# Designing a minibinder against toxin YoeB

The target is toxin YoeB from Nitrospirota.

Target sequence: MTEICTTATFDELFLKLPKKIQAKTEEKTRLFRENHFNPILRTEKLHPRGHDVWSFRVDVHYRIVFKFTGKDTVEFRFVGHYNQIYDYNIFRE

Starting binder sequence: SNLLLKQFYLTLQLVQSKDPEIIFDNIKMKARQYYEKFAEKSGKEETKKFIDKMEELIEEYLDKKGLSPEDVKELKERAKKLMEELKKELENQ

Backbone model:
Amino acid sequence: MTEICTTATFDELFLKLPKKIQAKTEEKTRLFRENHFNPILRTEKLHPRGHDVWSFRVDVHYRIVFKFTGKDTVEFRFVGHYNQIYDYNIFRE
Amino acid sequence: SNLLLKQFYLTLQLVQSKDPEIIFDNIKMKARQYYEKFAEKSGKEETKKFIDKMEELIEEYLDKKGLSPEDVKELKERAKKLMEELKKELENQ
């Protein structure tokens, strides 16, 4: 199973989500933990290359952005509307 | 406050790991964050009660993680020491 850590930024963004989206995030995170490449999640690597930063879908509008920190360990860095992803320093080392 | 305690517990659950050091780092970071938020607007007596309630929530969180009994016991003891350190810091202010 995938181990999930979060940043302070992720936590703050999660708390601002509508309750329905918080619940859906919990549901999709459960699928992600079982298999981070579950086809339902549409997990994809973000550009630019070399940062190893990825996203998956919570629903049609909402995304989680994460970075691999080990083979089966990830750090969640953002959750929110896909239009806002690059408003945050998601590539920070 | 009941709202801050709900947020504390919710954000504890966002980190999903079985590694005791990752779990404790999460507890330490979030206990300090929420202690500081509450103490900023509250008296010492109310803040001591808040710290006690955080400890109760930490123990509930640890009981649900599916860890070995030895790990649960050790993490609860470390959390209790952390709460005592916060109370000591509070009294010295």
């Amino acid at each position: 199973m995938t181990e999930i850590c979060t940043t302070a930024t992720f936590d703050e963004l999660f708390l601002k989500l509508p309750k329905k989206i918080q619940a859906k995030t919990e549901e999709k995170t459960r699928l992600f933990r079982e298999n981070h490449f579950n086809p339902i999640l549409r997990t994809e690597k973000l550009h630019p290359r070399g940062h190893d930063v990825w996203s998956f879908r919570v629903d049609v509008h909402y995304r989680i952005v994460f970075k691999f920190t080990g083979k089966d360990t990830v750090e969640f860095r953002f959750v929110g509307h896909y239009n806002q992803i690059y408003d945050y320093n998601i590539f920070r080392e | 406050s009941n709202l801050l305690l709900k947020q504390f517990y919710l954000t504890l659950q966002l980190v999903q790991s079985k590694d005791p050091e990752i779990i404790f780092d999460n507890i330490k970071m979030k206990a300090r964050q929420y202690y500081e938020k509450f103490a900023e607007k509250s008296g010492k007596e109310e803040t001591k009660k808040f710290i006690d309630k955080m400890e109760e929530l930490i123990e509930e969180y640890l009981d649900k993680k599916g860890l070995s009994p030895e790990d649960v016991k050790e993490l609860k003891e470390r959390a209790k020491k952390l709460m005592e350190e916060l109370k000591k810091e509070l009294e010295n202010q």

All structures and binding outcomes here are computed predictions, and none comes from an assay.

## The binder's first helix

Round 1 puts arginine in place of binder Gln7, which rests against target Leu15. Compared with the parent sequence, meaning the best design so far, the variant is predicted to bind far worse. The calculation finds no reliable arrangement of the complex, so the new contacts are unknown. A long, charged side chain may be a poor neighbor for the nonpolar leucine.

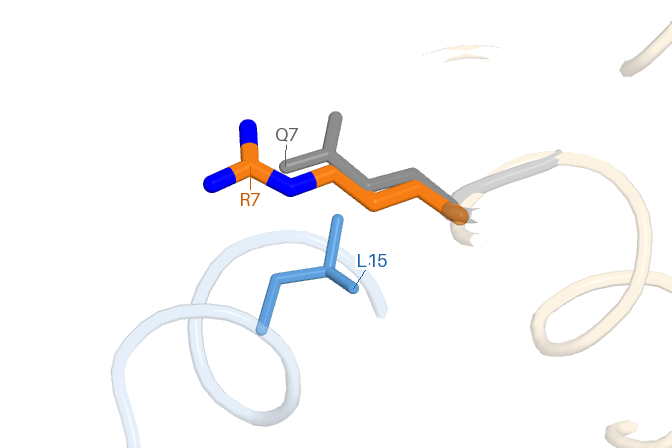
Arginine in place of binder Gln7 near target Leu15, laid onto the parent's pose, with the old side chain gray, the new one orange and target residues blue. Here and below, any dashes link polar atoms that lie close in one sampled model; some don't hold up in repeat predictions, and the text doesn't count them.

Round 2 tries threonine in place of binder Leu10, which lies against target Phe14 and Leu15. The change is predicted to impair binding severely, and the binder's placement becomes uncertain. Threonine is shorter and more polar than leucine, and probably covers this hydrophobic surface poorly.

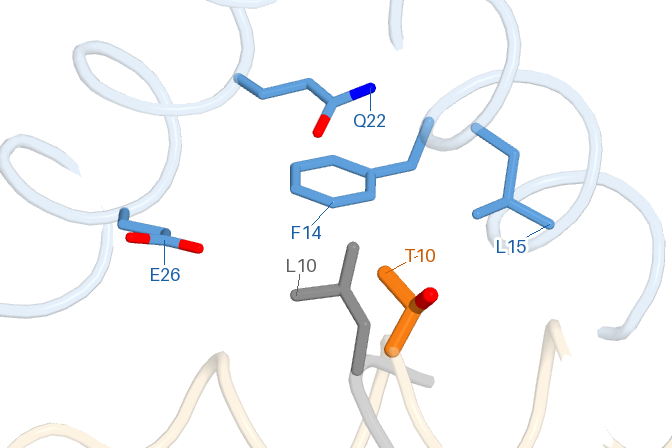
Threonine in place of binder Leu10, with target Phe14, Leu15, Gln22 and Glu26.

In round 3, phenylalanine takes the place of the same Leu10 beside target Phe14 and Leu15. The calculation strongly disfavors it and yields no trustworthy model of the complex. Hydrophobic character alone is apparently not enough in this parent, though the contacts do not reveal why. The starting design remains the parent sequence.

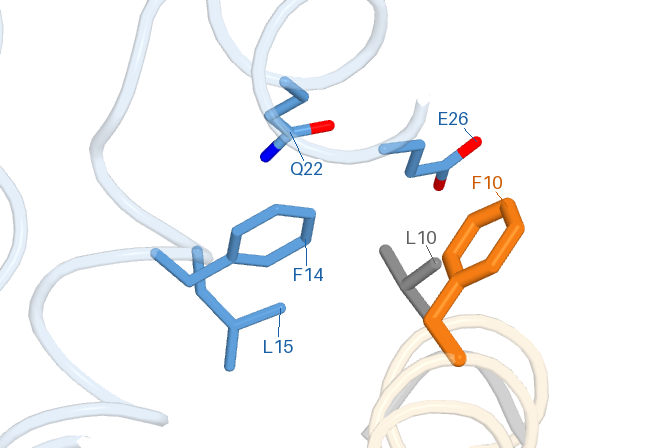
Phenylalanine in place of binder Leu10, laid onto the parent's pose, with target Phe14, Leu15, Gln22 and Glu26.

## The loop between the binder's helices

Round 4 puts asparagine in place of binder Asp19, a loop residue that only grazes target Glu3. This is predicted to improve binding, and the variant becomes the parent sequence. Asn19 has just as little contact with Glu3, so the likely explanation is electrostatic. Asparagine keeps roughly the shape of aspartate while removing a negative charge near another negative charge, and such repulsion can act without close packing.

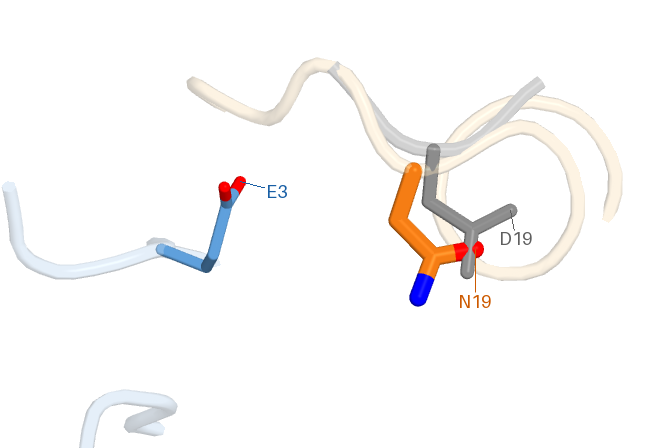
Asparagine in place of binder Asp19, with target Glu3.

Round 5 tests tyrosine in place of binder Val15, which sits against Cys5 and Thr6 on a strand of the target. The variant is predicted to bind much worse, with no dependable bound position. A large ring may not fit where the compact valine meets the strand.

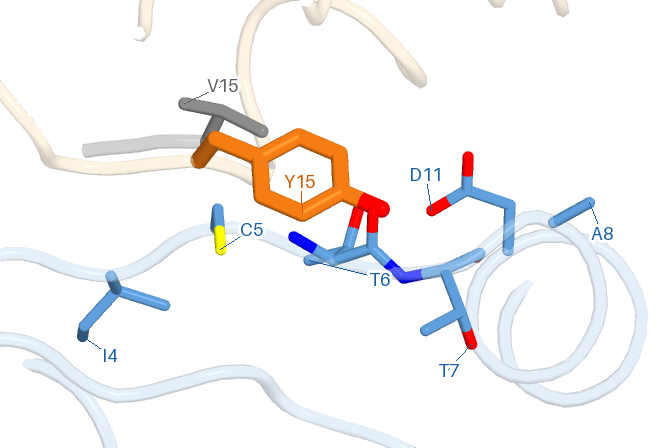
Tyrosine in place of binder Val15, laid onto the parent's pose, with target Ile4 through Ala8 and Asp11.

## Polar side chains facing the target's helix

Round 6 puts aspartate in place of Lys37, on the binder's second helix, where the lysine forms a salt bridge with target Glu12. The change is strongly disfavored by the calculation, and the complex can no longer be modelled with confidence. Reversing the charge presumably turns an attraction into a repulsion, while also shortening the side chain.

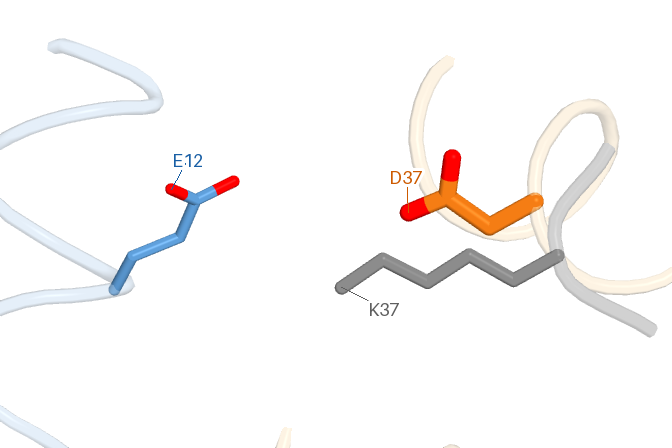
Aspartate in place of binder Lys37, with target Glu12.

Round 7 returns to arginine in place of binder Gln7, the neighbor of target Leu15, now in the parent carrying Asn19. It is predicted to bind worse, though the penalty is smaller than in round 1. This time Arg7 can be seen packing against Leu15, as glutamine does. Keeping that contact is evidently not sufficient, and the contacts leave the loss unexplained.

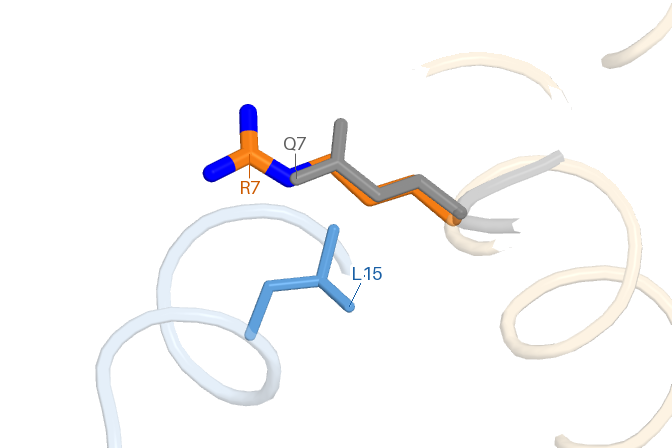
Arginine in place of binder Gln7, with target Leu15.

Round 8 tries arginine in place of binder Lys30, which hydrogen-bonds to target Thr6 and forms a salt bridge with target Asp11. The change is predicted to impair binding greatly, leaving no credible pose. Since the positive charge is conserved, geometry is the likelier cause. Lysine's small amino group may fit between these partners in a way that arginine's broad, flat guanidinium group cannot.

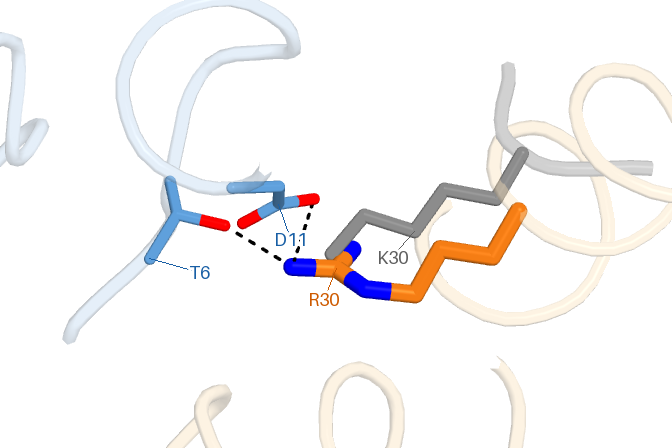
Arginine in place of binder Lys30, with target Thr6 and Asp11.

## Along the binder's second helix

Round 9 puts glutamine in place of binder Asn26, which has no consistent contact with the target. The variant is predicted to bind far better and becomes the parent sequence. Gln26 packs against target Cys5 and hydrogen-bonds to the backbone of target Thr6, while binder Val15 gives up its own contact with Cys5. Glutamine is one methylene group longer than asparagine, which probably lets the same amide reach a backbone partner that was too distant before.

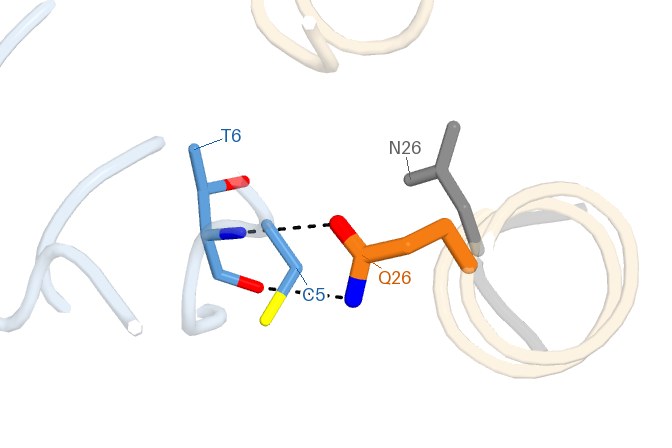
Glutamine in place of binder Asn26, with target Cys5 and Thr6.

Round 10 tests glutamine in place of binder Glu36, another residue without a lasting target contact. Predicted binding is essentially unchanged, and the parent is kept. Gln36 also stays clear of the target. Comparison with round 4 suggests that removing a negative charge helps only where it lies near a like charge on the target.

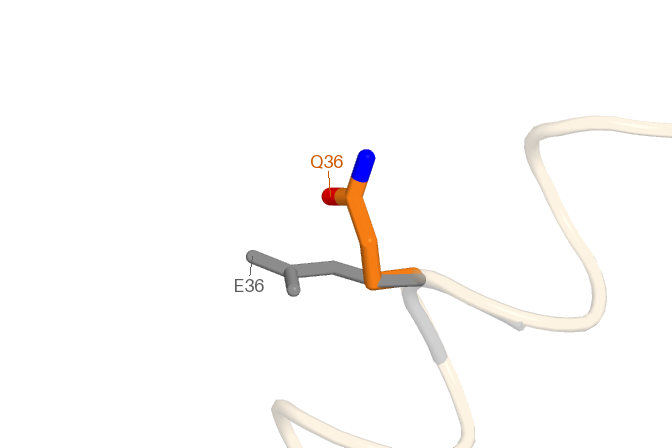
Glutamine in place of binder Glu36, with no target residue close enough to be drawn.

In round 11, glutamine takes the place of binder Met29, which leans on target Thr7. The calculation has no real preference, so methionine stays. Gln29 trades the Thr7 contact for a hydrogen bond to the backbone of target Thr6. The two interactions may be of similar worth, since a new hydrogen bond must repay both the lost packing and the cost of shedding water.

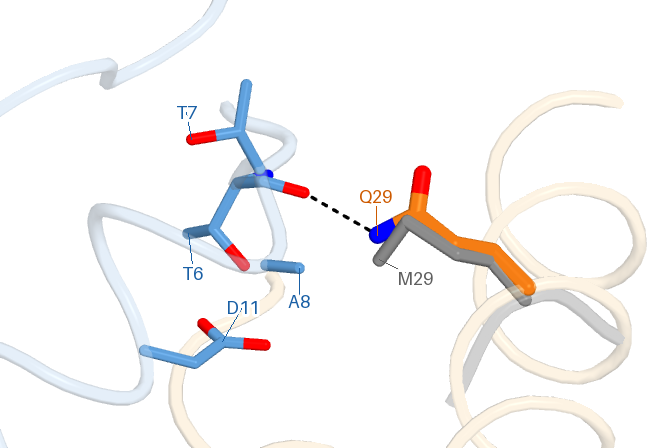
Glutamine in place of binder Met29, with target Thr6, Thr7, Ala8 and Asp11.

## Packing against the target's helix

Round 12 puts threonine in place of binder Leu14, which nestles against target Phe10, Asp11 and Phe14. The variant is predicted to bind much worse, and its position on the target is unresolved. Leucine suits the aromatic rings of this patch, and the smaller, hydroxyl-bearing threonine probably leaves them poorly covered.

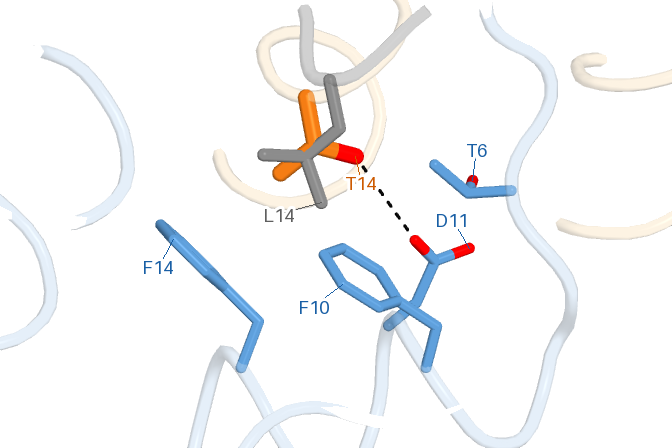
Threonine in place of binder Leu14, with target Thr6, Phe10, Asp11 and Phe14.

Round 13 tries glutamate in place of binder Leu10, which still touches target Phe14 and Leu15. The calculation strongly disfavors the change. Glu10 loses the Phe14 contact and merely brushes Leu15. A carboxylate on a fairly short stem is likely to seek water and pull away from a nonpolar surface.

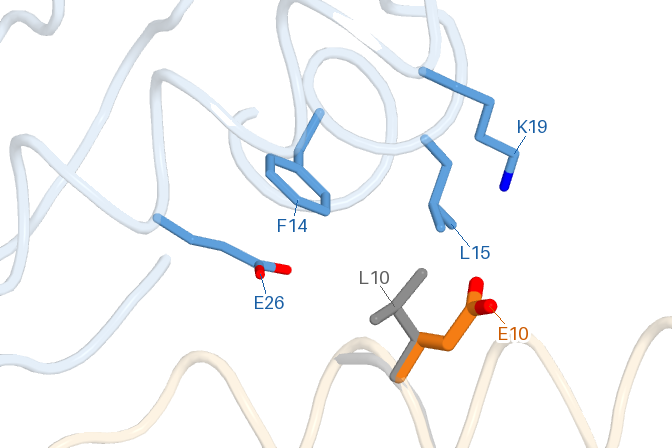
Glutamate in place of binder Leu10, with target Phe14, Leu15, Lys19 and Glu26.

Round 14 tests methionine in place of binder Gln33, which lies against target Ala8. The variant is predicted to bind about as well as the parent and is not carried forward. Met33 makes the same contact with Ala8. Similar length seems to matter more than polarity for this bit of packing.

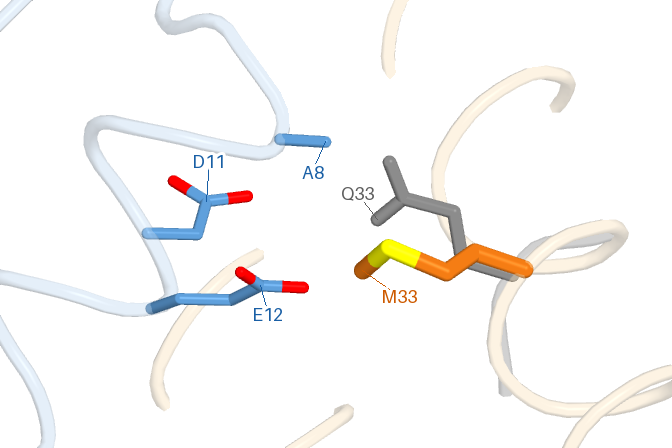
Methionine in place of binder Gln33, with target Ala8, Asp11 and Glu12.

Round 15 puts valine in place of binder Thr11, which packs against target Asp11 and Leu15. The change is predicted to improve binding, and it joins Asn19 and Gln26 in the parent sequence. Val11 touches the same target residues. Valine has nearly the shape of threonine, with a methyl group where the hydroxyl was, so the gain probably comes from a more nonpolar contact with Leu15 at little cost in fit.

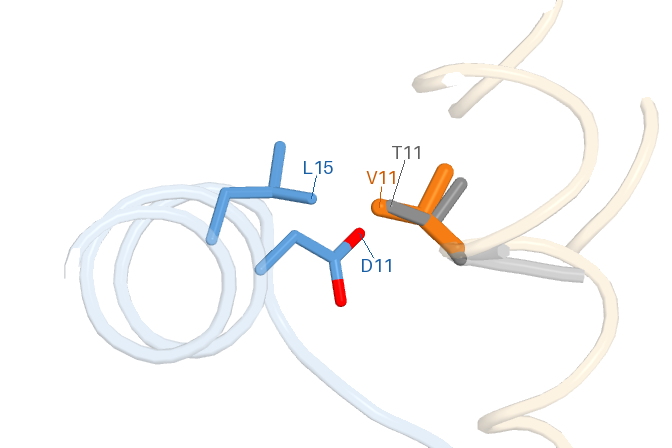
Valine in place of binder Thr11, with target Asp11 and Leu15.

## Around target Leu15

Round 16 tries methionine in place of binder Leu10, which in the current parent packs only against target Leu15. The calculation neither favors nor disfavors it, and leucine is retained. Met10 keeps the Leu15 contact, as might be expected of a flexible hydrophobic side chain of similar size.

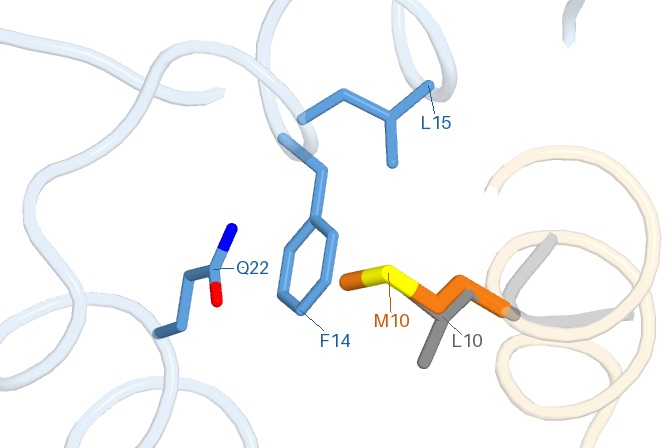
Methionine in place of binder Leu10, with target Phe14, Leu15 and Gln22.

Round 17 puts lysine in place of that same Leu10, next to target Leu15. Predicted binding stays about level, so the parent does not change. Lys10 lies along target Phe14 and Leu15 and hydrogen-bonds to target Gln22, but its charge comes close to that of target Lys19. Its long hydrocarbon stem can plausibly stand in for leucine, while the hydrogen bond and the repulsion at its tip may offset each other.

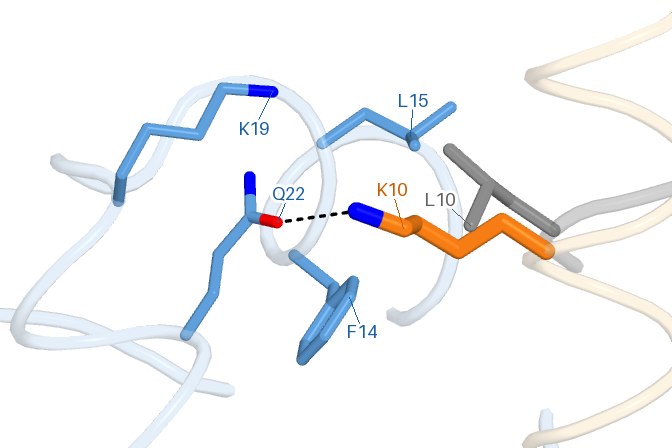
Lysine in place of binder Leu10, with target Phe14, Leu15, Lys19 and Gln22.

Round 18 revisits phenylalanine in place of binder Leu10, again starting from leucine's contact with target Leu15. The variant is predicted to bind much like the parent, which is kept. Phe10 packs against both Phe14 and Leu15 of the target. The contrast with round 3 shows that a change's predicted effect depends on its background. The parent has since gained Asn19, Gln26 and Val11, which may make the interface more forgiving, but no round isolates which of them matters here.

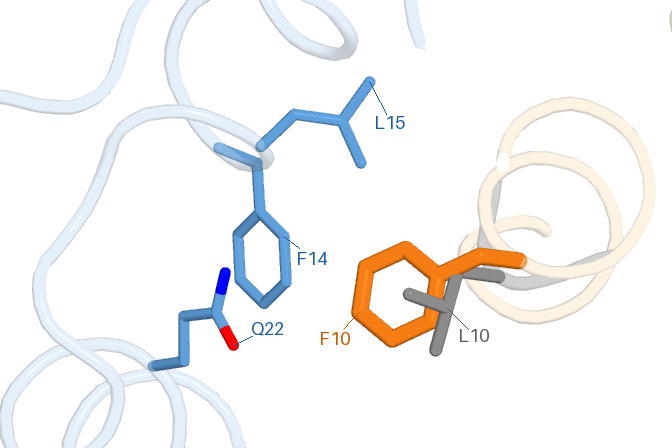
Phenylalanine in place of binder Leu10, with target Phe14, Leu15 and Gln22.

Round 19 tests valine in place of binder Gln7, still in contact with target Leu15. The change is predicted to impair binding sharply, and no reliable complex emerges. Both a longer, charged residue and a shorter, nonpolar one thus fare worse than glutamine. Its particular reach and neutral amide may suit the site, although the contacts do not establish this.

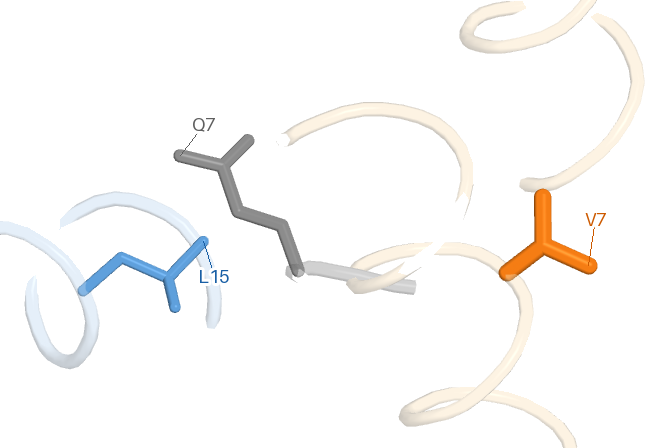
Valine in place of binder Gln7, laid onto the parent's pose, with target Leu15.

## The whole complex

The best design overall is the one from round 15, with valine in place of Thr11, asparagine in place of Asp19 and glutamine in place of Asn26. It is predicted to bind far better than the starting design, and its interface is modelled with confidence.

Final binder sequence: SNLLLKQFYLVLQLVQSKNPEIIFDQIKMKARQYYEKFAEKSGKEETKKFIDKMEELIEEYLDKKGLSPEDVKELKERAKKLMEELKKELENQ

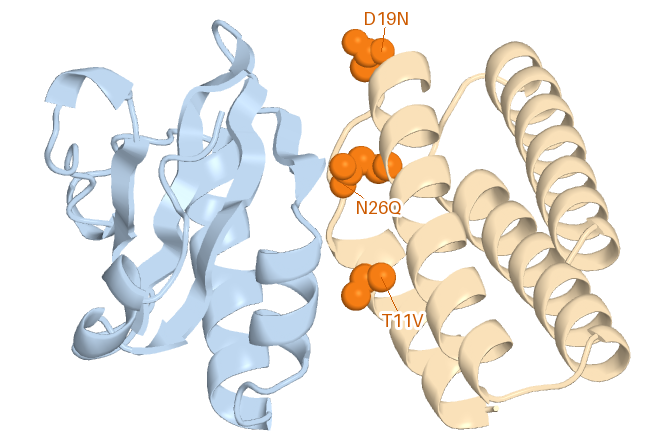
The final complex, with the target pale blue, the binder pale orange and the side chains that differ from the start as orange spheres.

## What this target wants from a binder

On the target's hydrophobic patch of Phe10, Phe14 and Leu15, the predictions favor leucine at binder position 14, valine at 11 and glutamine at 7. They disfavor threonine at 14 and arginine or valine at 7. Position 10 seems to need a substantial nonpolar portion. Leucine serves throughout, and methionine, lysine and phenylalanine match it in the final background. Threonine, glutamate and phenylalanine are all strongly disfavored there in earlier parents.

Along the target's strand from Glu3 to Thr6, the modelled interface relies on hydrogen bonds. Binder Gln16 pairs backbone to backbone with target Ile4, and binder Ser17 and Lys18 bond to target Glu3, though none of these positions is varied. The calculation favors glutamine at 26, long enough to reach the Thr6 backbone, and neutral asparagine over aspartate at 19. It disfavors bulky tyrosine in place of Val15.

Opposite target Asp11 and Glu12, the predictions favor keeping the lysines at binder positions 30 and 37, and avoiding arginine at 30 or aspartate at 37. Positions 29, 33 and 36 tolerate the changes tried. Overall, the predicted gains come from small adjustments of reach, charge or polarity that leave the main contacts in place.